A tryptophan on a β-strand, its broad ring available to side chains from two binder helices, was the landmark of this site. The target was a [ribosomal protein bS18]-alanine N-acetyltransferase from Eubacteriales, possibly a single domain of it, and the binder was a 64-residue minibinder.

Target sequence: MSDRIRIVRSNDSHIDGIYEIEKSVFAVPWSKKALYEDIVENILSYYVTALSEKEKRVVGYGGMWLVQDEAHVTNIAVDKAFQGKGVGSAILEALIRKCEISGIRYMTLEVRESNYVAQRLYQKFGFKAEGIRKGYYSDNKKDAIIMWKYL

Starting binder: MTGEEAIKIFAEAAEKGASAAELARAYLELYEQVDDDPSEKKRFLRGMLDIVGEMYYKQHGAAN

Backbone model:
């Protein structure tokens, strides 16, 4: 039987599970405190959590800041065991739907130039590369690609 | 104030380690203080989002 993934609005009970994903996916993860501040306390943010019904745990999350008629996607991350199974797509769809019902006209994000998987996901949903932030990462000197979707 | 003056204040708060929640509140307060001119308001919005994007991008390092 296939695992059903539920996408729900993030809340404080998801922070521990989200933190485990952060530690497994990112070289420099956010702290639990930073995650709590952005997901729970940030009045401009909208985050969703992906839950595995079979494994009874958090398997992904993503979010954005919603300001005026624009949204900036901050992060989409998926547990390694659940990558390539449509979880990232489901998270992004939920963010886009929130933007549509909220009257957002522009969505933007930054993605590493080397992250081809994320770039393809965003392109699938109508984001297009429209700029580059050159060399401002001090850790690896790589560029960030700025992508936009017009709603 | 001008959108550029508001960006500077917002950027200083981010550089001093204000939390995401504190920055969100700072944005809302500063936005009301920006001159009632759509171009000044838009300048502040775009500058603020650039600062937010840089903050998140720097924090997550080389991992995708």
């Amino acid at each position: 039987m296939s695992d059903r993934i539920r996408i729900v609005r993030s809340n404080d009970s998801h922070i521990d599970g989200i933190y485990e994903i952060e530690k497994s996916v990112f070289a420099v993860p956010w702290s639990k405190k930073a995650l709590y501040e952005d997901i729970v306390e940030n009045i401009l943010s909208y985050y969703v959590t992906a839950l595995s019904e079979k494994e009874k745990r958090v398997v992904g999350y993503g979010g954005m800041w919603l300001v005026q008629d624009e949204a900036h996607v901050t992060n989409i991350a998926v547990d390694k065991a659940f990558q390539g199974k449509g979880v990232g797509s489901a998270i992004l769809e939920a963010l886009i739907r929130k933007c549509e019902i909220s009257g957002i006209r522009y969505m933007t994000l930054e993605v590493r130039e080397s992250n081809y998987v994320a770039q393809r996901l965003y392109q699938k949903f109508g984001f297009k590369a429209e700029g580059i932030r050159k060399g401002y990462y001090s850790d690896n000197k790589k560029d960030a690609i700025i992508m936009w979707k017009y709603l | 104030m001008t959108g550029e003056e508001a960006i500077k204040i917002f950027a200083e708060a981010a550089e001093k380690g204000a939390s995401a929640a504190e920055l969100a509140r700072a944005y809302l307060e500063l936005y009301e203080q920006v001159d009632d001119d759509p171009s000044e308001k838009k300048r502040f919005l775009r500058g603020m989002l650039d600062i937010v994007g840089e903050m998140y991008y720097k924090q997550h390092g080389a991992a995708n």

That tryptophan, W65, formed a hydrophobic patch with the target's L44 and V67, met by the binder's second and third helices. The end of the third helix reached the target's F26 and W30. All structures and binding effects described here were predicted by computer, and none was measured. Each variant was built on the working design, the best so far, and compared with it. Mutations always refer to the binder.

## Variant 1: Q59M

Q59, near the end of helix 3, rested against the target's W30. Q59M was likely a wash for predicted binding. Methionine kept the same contact, so a greasier side chain apparently added little here.

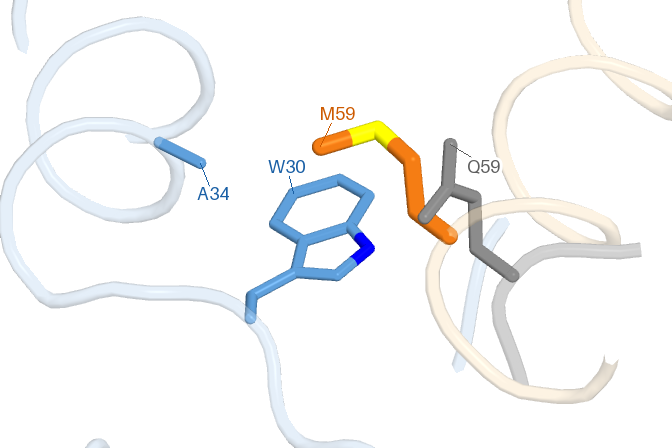
Q59M beside target W30 and A34, with the old side chain in gray, the new one in orange and target residues in blue. Only one of the repeated predictions is pictured each time, with dashes for its possible hydrogen bonds; some don't hold up in repeat predictions, and the text doesn't count them.

## Variant 2: A24L

A24, in helix 2, nestled against the target's L44 and W65. With A24L, predicted affinity fell sharply. The variant could not be placed on the target with confidence. A space that suited alanine's methyl group probably had no room for leucine.

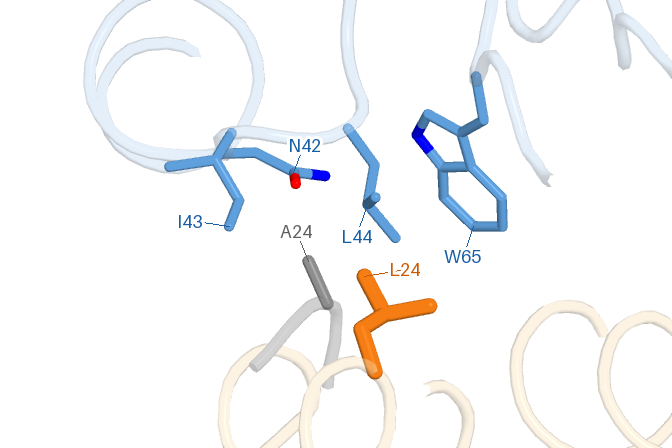
A24L with target N42, I43, L44 and W65.

## Variant 3: L23T+L45Y+Y56N

L23, in helix 2, grazed the target's W65. In helix 3, L45 lay against V67, Q68 and E70, while Y56 contacted W30, D38 and T74 and hydrogen-bonded to D38 and W65. The variant was expected to bind less tightly than the working design.

The binder shifted, and its K42 lost salt bridges to the target's D69 and E70. T23 leaned on W65, Y45 kept only Q68, and N56 merely brushed W30. Losing the tyrosine's ring and hydroxyl was a plausible cause, though the other mutations may have contributed.

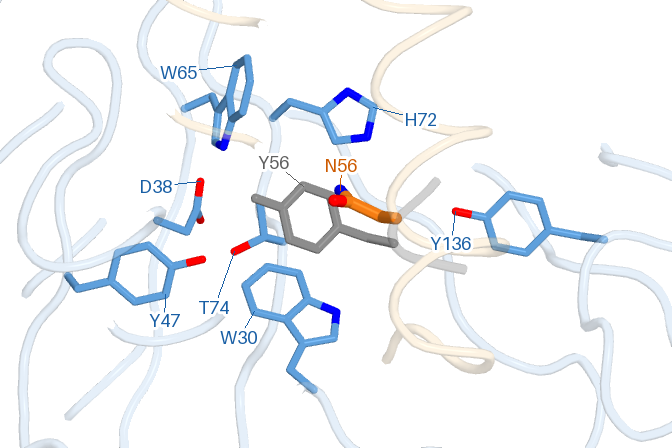
Y56N with target W30, D38, W65 and T74.

## Variant 4: A63S

A63, in the binder's tail, touched the target's F26 and A27. By the model's reckoning, the A63S variant was about as good a binder as the working design. Serine made only glancing contact with A27 and R112, suggesting that the original packing had mattered little.

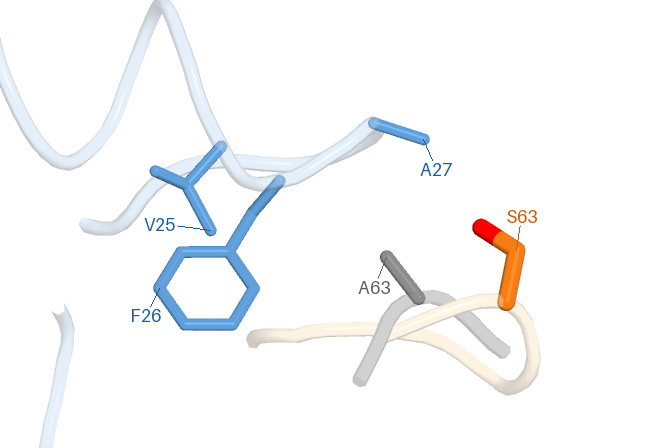
A63S with target V25, F26 and A27.

## Variant 5: R25K

R25, in helix 2, only skimmed the target's E41 and I43. Introduced into this binder, R25K was a neutral change for computed binding. Lysine kept the charge but found no steady partner, as befits a position on the rim of the interface.

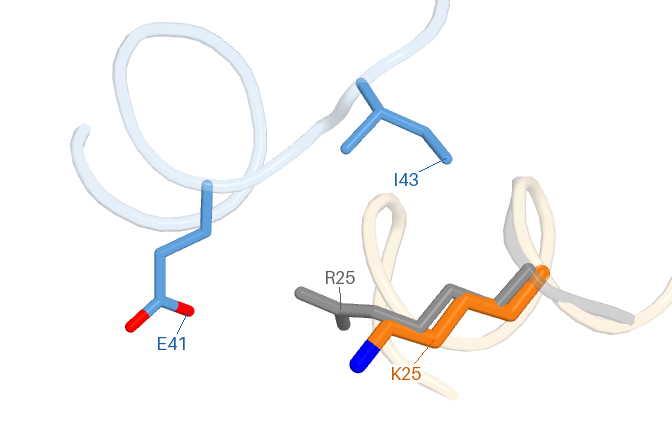
R25K with target E41 and I43.

## Variant 6: Y56T+Q59V+N64Q

Y56 linked the target's W30, D38, W65 and T74, Q59 rested on W30, and the terminal N64 brushed V25, F26 and R112. Together, the mutations were expected to weaken the complex.

The binder moved. T56 held only W30, through packing and a backbone hydrogen bond, V59 met R112 and Y137, and Q64 made scattered light contacts. Threonine was probably too short to replace tyrosine, although its effect was not isolated.

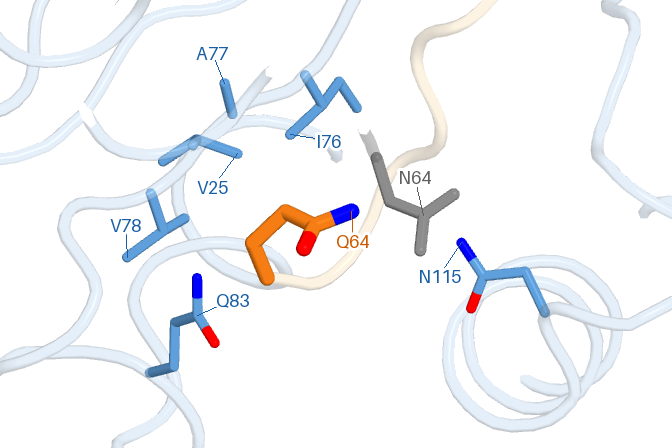
N64Q with target V25, I76, Q83 and N115, the old binder laid onto the new pose.

## Variant 7: G53D

G53, in helix 3, lay just within reach of the target's H72 and E110. G53D likely made little difference to predicted binding. Aspartate formed a salt bridge with R133 and touched Y136, but also sat near the negative E110. Attraction and repulsion may have cancelled.

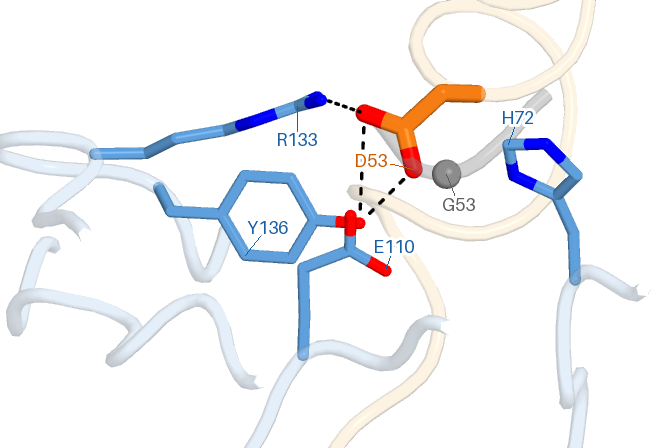
G53D with target H72, E110, R133 and Y136.

## Variant 8: N64Y

N64 lightly touched the target's V25, F26 and R112. With N64Y, predicted affinity stayed put. The tyrosine settled on nothing, probably because the chain end was too mobile to hold a ring in place.

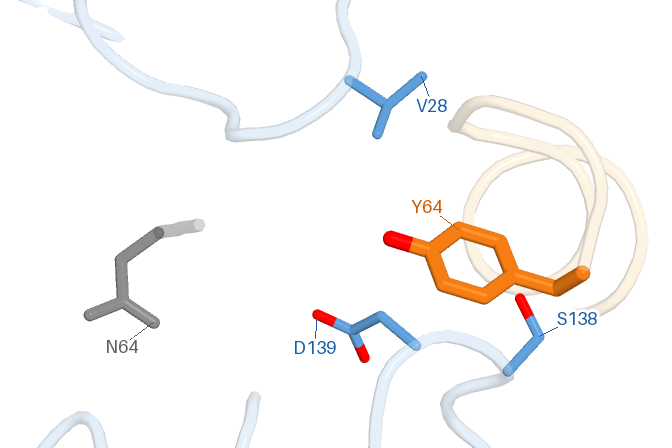
N64Y with target V28, S138 and D139, the old binder laid onto the new pose.

## Variant 9: Q59K

Glutamine 59 still lay against the target's W30. The Q59K variant was expected to bind more tightly, and it became the working design.

Lysine also lay on W30. The binder's Y57 gained a hydrogen bond to the backbone of target K142 but left Y136 and Y137. These contacts did not clearly explain the gain. Since methionine had changed little, positive charge may have helped, near an aromatic ring in an acidic neighborhood.

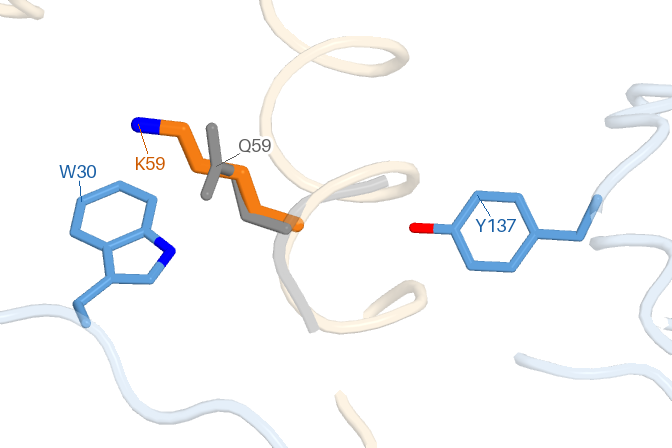
Q59K with target W30 and Y137.

## Variant 10: A24V+L49F+D50E

A24 sat against the target's L44 and W65. In helix 3, L49 touched E70 and made a backbone hydrogen bond to H72, and D50 formed a salt bridge with R133. By the model's reckoning, this variant was a far weaker binder.

F49 spread over W65, V67, E70 and H72, but E50 touched R133 without the salt bridge. V24 met I43 and L44 and lost W65, while the binder's A20, A21 and L28 each lost contacts. Given A24L, crowding by valine was the leading suspect.

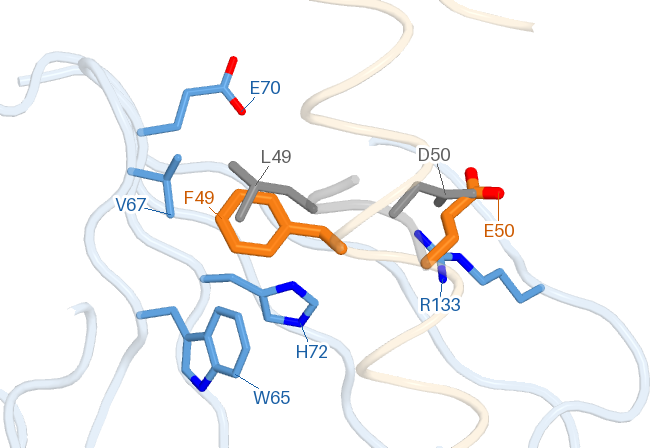
L49F+D50E with target W65, V67, E70, H72 and R133.

## Variant 11: S19A+Y56R+G61Y

S19, just before helix 2, touched the target's E37. Y56 retained its hydrogen bonds to D38 and W65, and G61, in the tail, grazed R112. In this binder, the combination was a major setback for predicted binding.

The pose changed. A19 kept E37 and Y61 reached D139, while R56 contacted W30 and T74 without either hydrogen bond. Length alone apparently could not substitute for tyrosine's shape, though bulk at 61 may also have hurt.

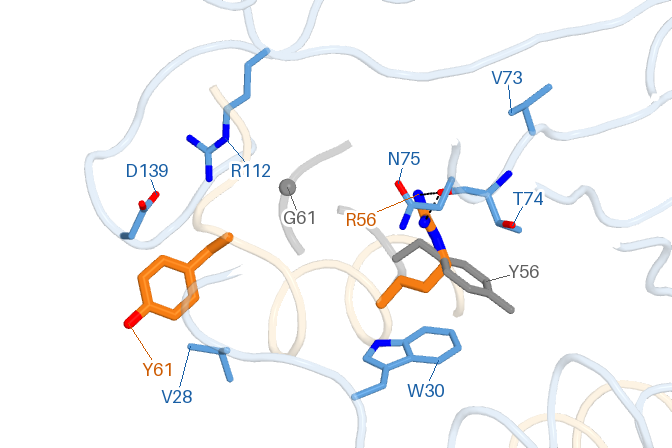
Y56R+G61Y with target W30, T74, R112 and D139.

## Variant 12: Y31M+R46I+Y56R

Y31, in helix 2, leaned on the target's Q68. R46, in helix 3, formed a salt bridge with E70 and touched W148, and Y56 lay among W30, D38, W65 and T74. These mutations were expected to weaken the complex greatly. No reliable binding arrangement emerged, so there were no contacts to interpret, but Y56R was common to this variant and the previous one.

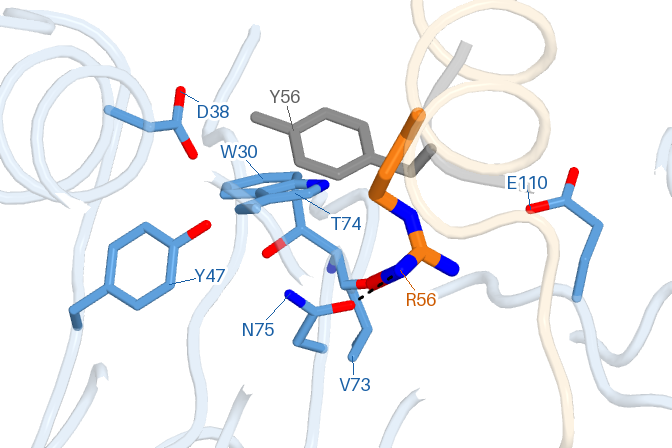
Y56R with target W30, D38, Y47 and T74.

## Variant 13: Y31S+Y56N+A62R

Y31 contacted the target's Q68, Y56 bonded to D38 and W65, and A62, in the tail, touched V111. Y31S+Y56N+A62R was likely a severe setback for predicted binding. S31 had no stable partner, R62 only skimmed R112, and N56 retained just W30. Removing the tyrosine at 56 again seemed the likeliest cause.

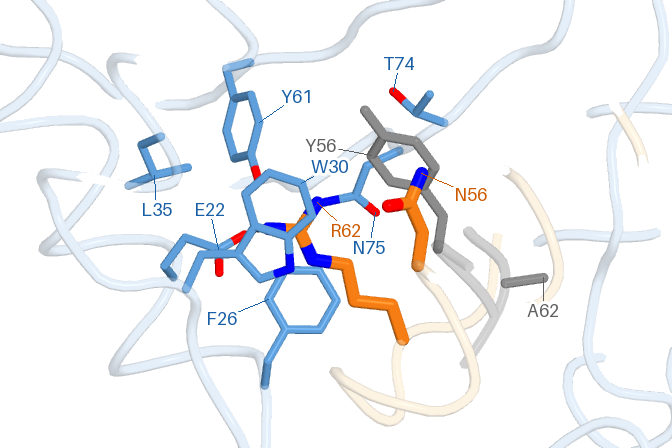
Y56N+A62R with target E22, F26, W30 and T74.

## Variant 14: Y31N+G53S+H60R

Y31 rested on the target's Q68, and G53 grazed H72 and E110. H60, at the end of helix 3, touched F26 and W30 and hydrogen-bonded to E22 and W30, with a backbone bond to R112. With these mutations, predicted affinity rose, and all three were carried forward.

N31 barely reached Q68. S53 hydrogen-bonded to H72 and E110, without aspartate's charge conflict. R60 gave up E22 and W30, kept F26 and R112, and bonded to the backbone of T74. Either new set of bonds could have helped, but no mutation was tested alone.

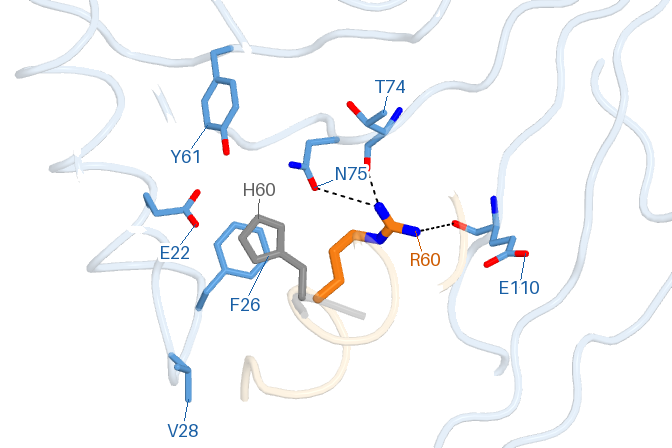
H60R with target E22, F26, T74 and N75.

## Variant 15: R46V+L49F+Y57N

R46 paired with the target's E70 and touched W148, and L49 also met E70. Y57, in helix 3, lay against K142 and A144 and bonded to the backbone of K142 and D143. The variant was expected to bind more tightly, and it became the working design.

V46 made no lasting contact, so the salt bridge seemed dispensable. F49 covered W65, V67 and H72, a good match for an aromatic ring. N57 bonded to the backbone of Y136 and nestled against Y136 and Y137. Credit could not be divided, but the result suggested that L49F had not been the problem in variant 10.

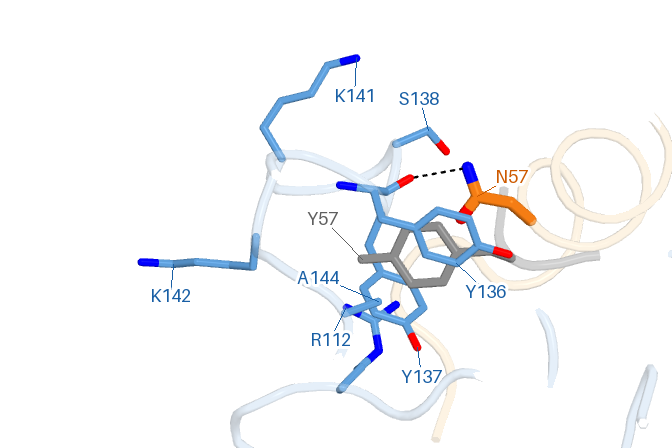
Y57N with target Y136, Y137, K142 and A144.

## Variant 16: A24S+S53E+K59R

A24 touched the target's L44 and W65, and S53 now made a backbone hydrogen bond to Y136. K59 had come to lie among E22, F26 and W30, with a salt bridge to E22 and hydrogen bonds to Y61 and the backbone of A27 and V28. By the model's reckoning, the variant was a weaker binder.

S24 kept its packing and bonded to N42. E53 engaged H72 and R133 but brought negative charge close to E110. R59 retained only W30. Loss of the lysine's network may have been the main cost, suggesting that charge alone was not enough at 59.

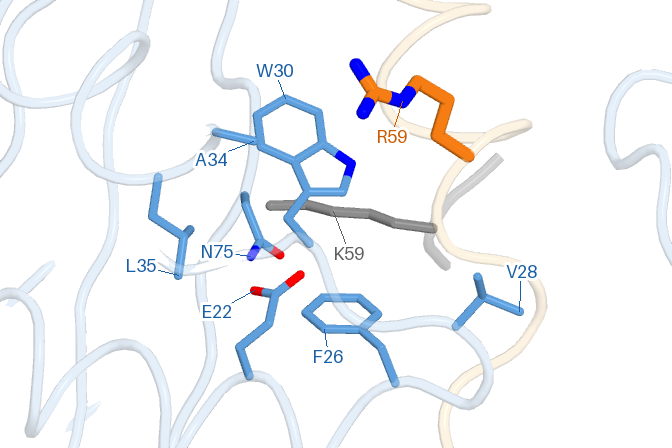
K59R with target E22, F26, V28 and W30.

## Variant 17: A63V

A63 by now only brushed the target's V25 and F26. Introduced here, A63V was neutral for computed binding. Valine reached I76, A118 and L121, but the binder's M55 lost W30 and its K59 lost contacts with E22 and A27. The tail's gain was perhaps offset along the helix.

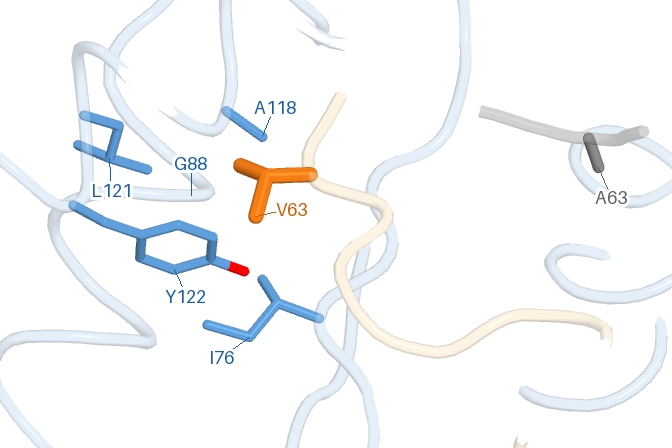
A63V with target I76, A118 and L121, the old binder laid onto the new pose.

## What the target wanted

The best design was variant 15, which carried Y31N+R46V+L49F+G53S+Y57N+Q59K+H60R and was predicted, with a confidently modelled interface, to bind far better than the start.

Final binder: MTGEEAIKIFAEAAEKGASAAELARAYLELNEQVDDDPSEKKRFLVGMFDIVSEMYNKKRGAAN

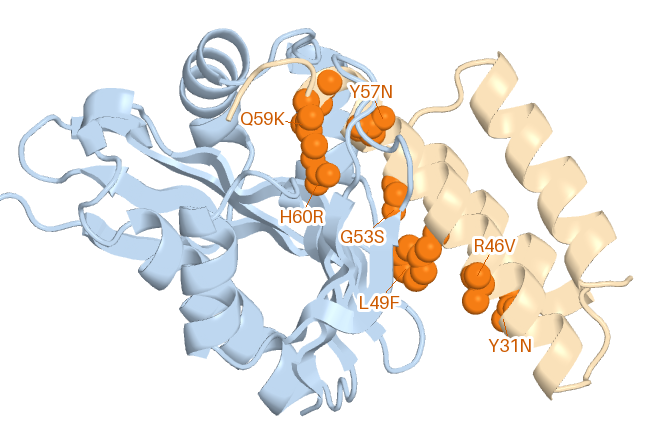
The final complex, with the target in pale blue, the binder in pale orange and side chains that differ from the start as orange spheres.

The predictions favored hydrophobic cover for the target's L44, W65 and V67, supplied by the binder's A24, Y27, L28, L45, M48, F49 and V52. Alanine suited position 24, while 49 had room for a ring. They favored tyrosine at 56, bonded to the target's D38 and W65: every variant that replaced it fared worse, though always alongside other mutations.

Lysine at 59, beside the target's E22 and W30, was the only gain traced to a single mutation. Small polar residues at 53 and 57, near Y136, and arginine at 60, reaching T74, were supported as parts of combinations. D50 kept its salt bridge with the target's R133.

The predictions argued against bulk at 24 and against replacing Y56 or swapping K59 for arginine, the last on indirect evidence. They showed no benefit from an acid at 53 beside the target's E110, or from single changes at 25, 63 and 64.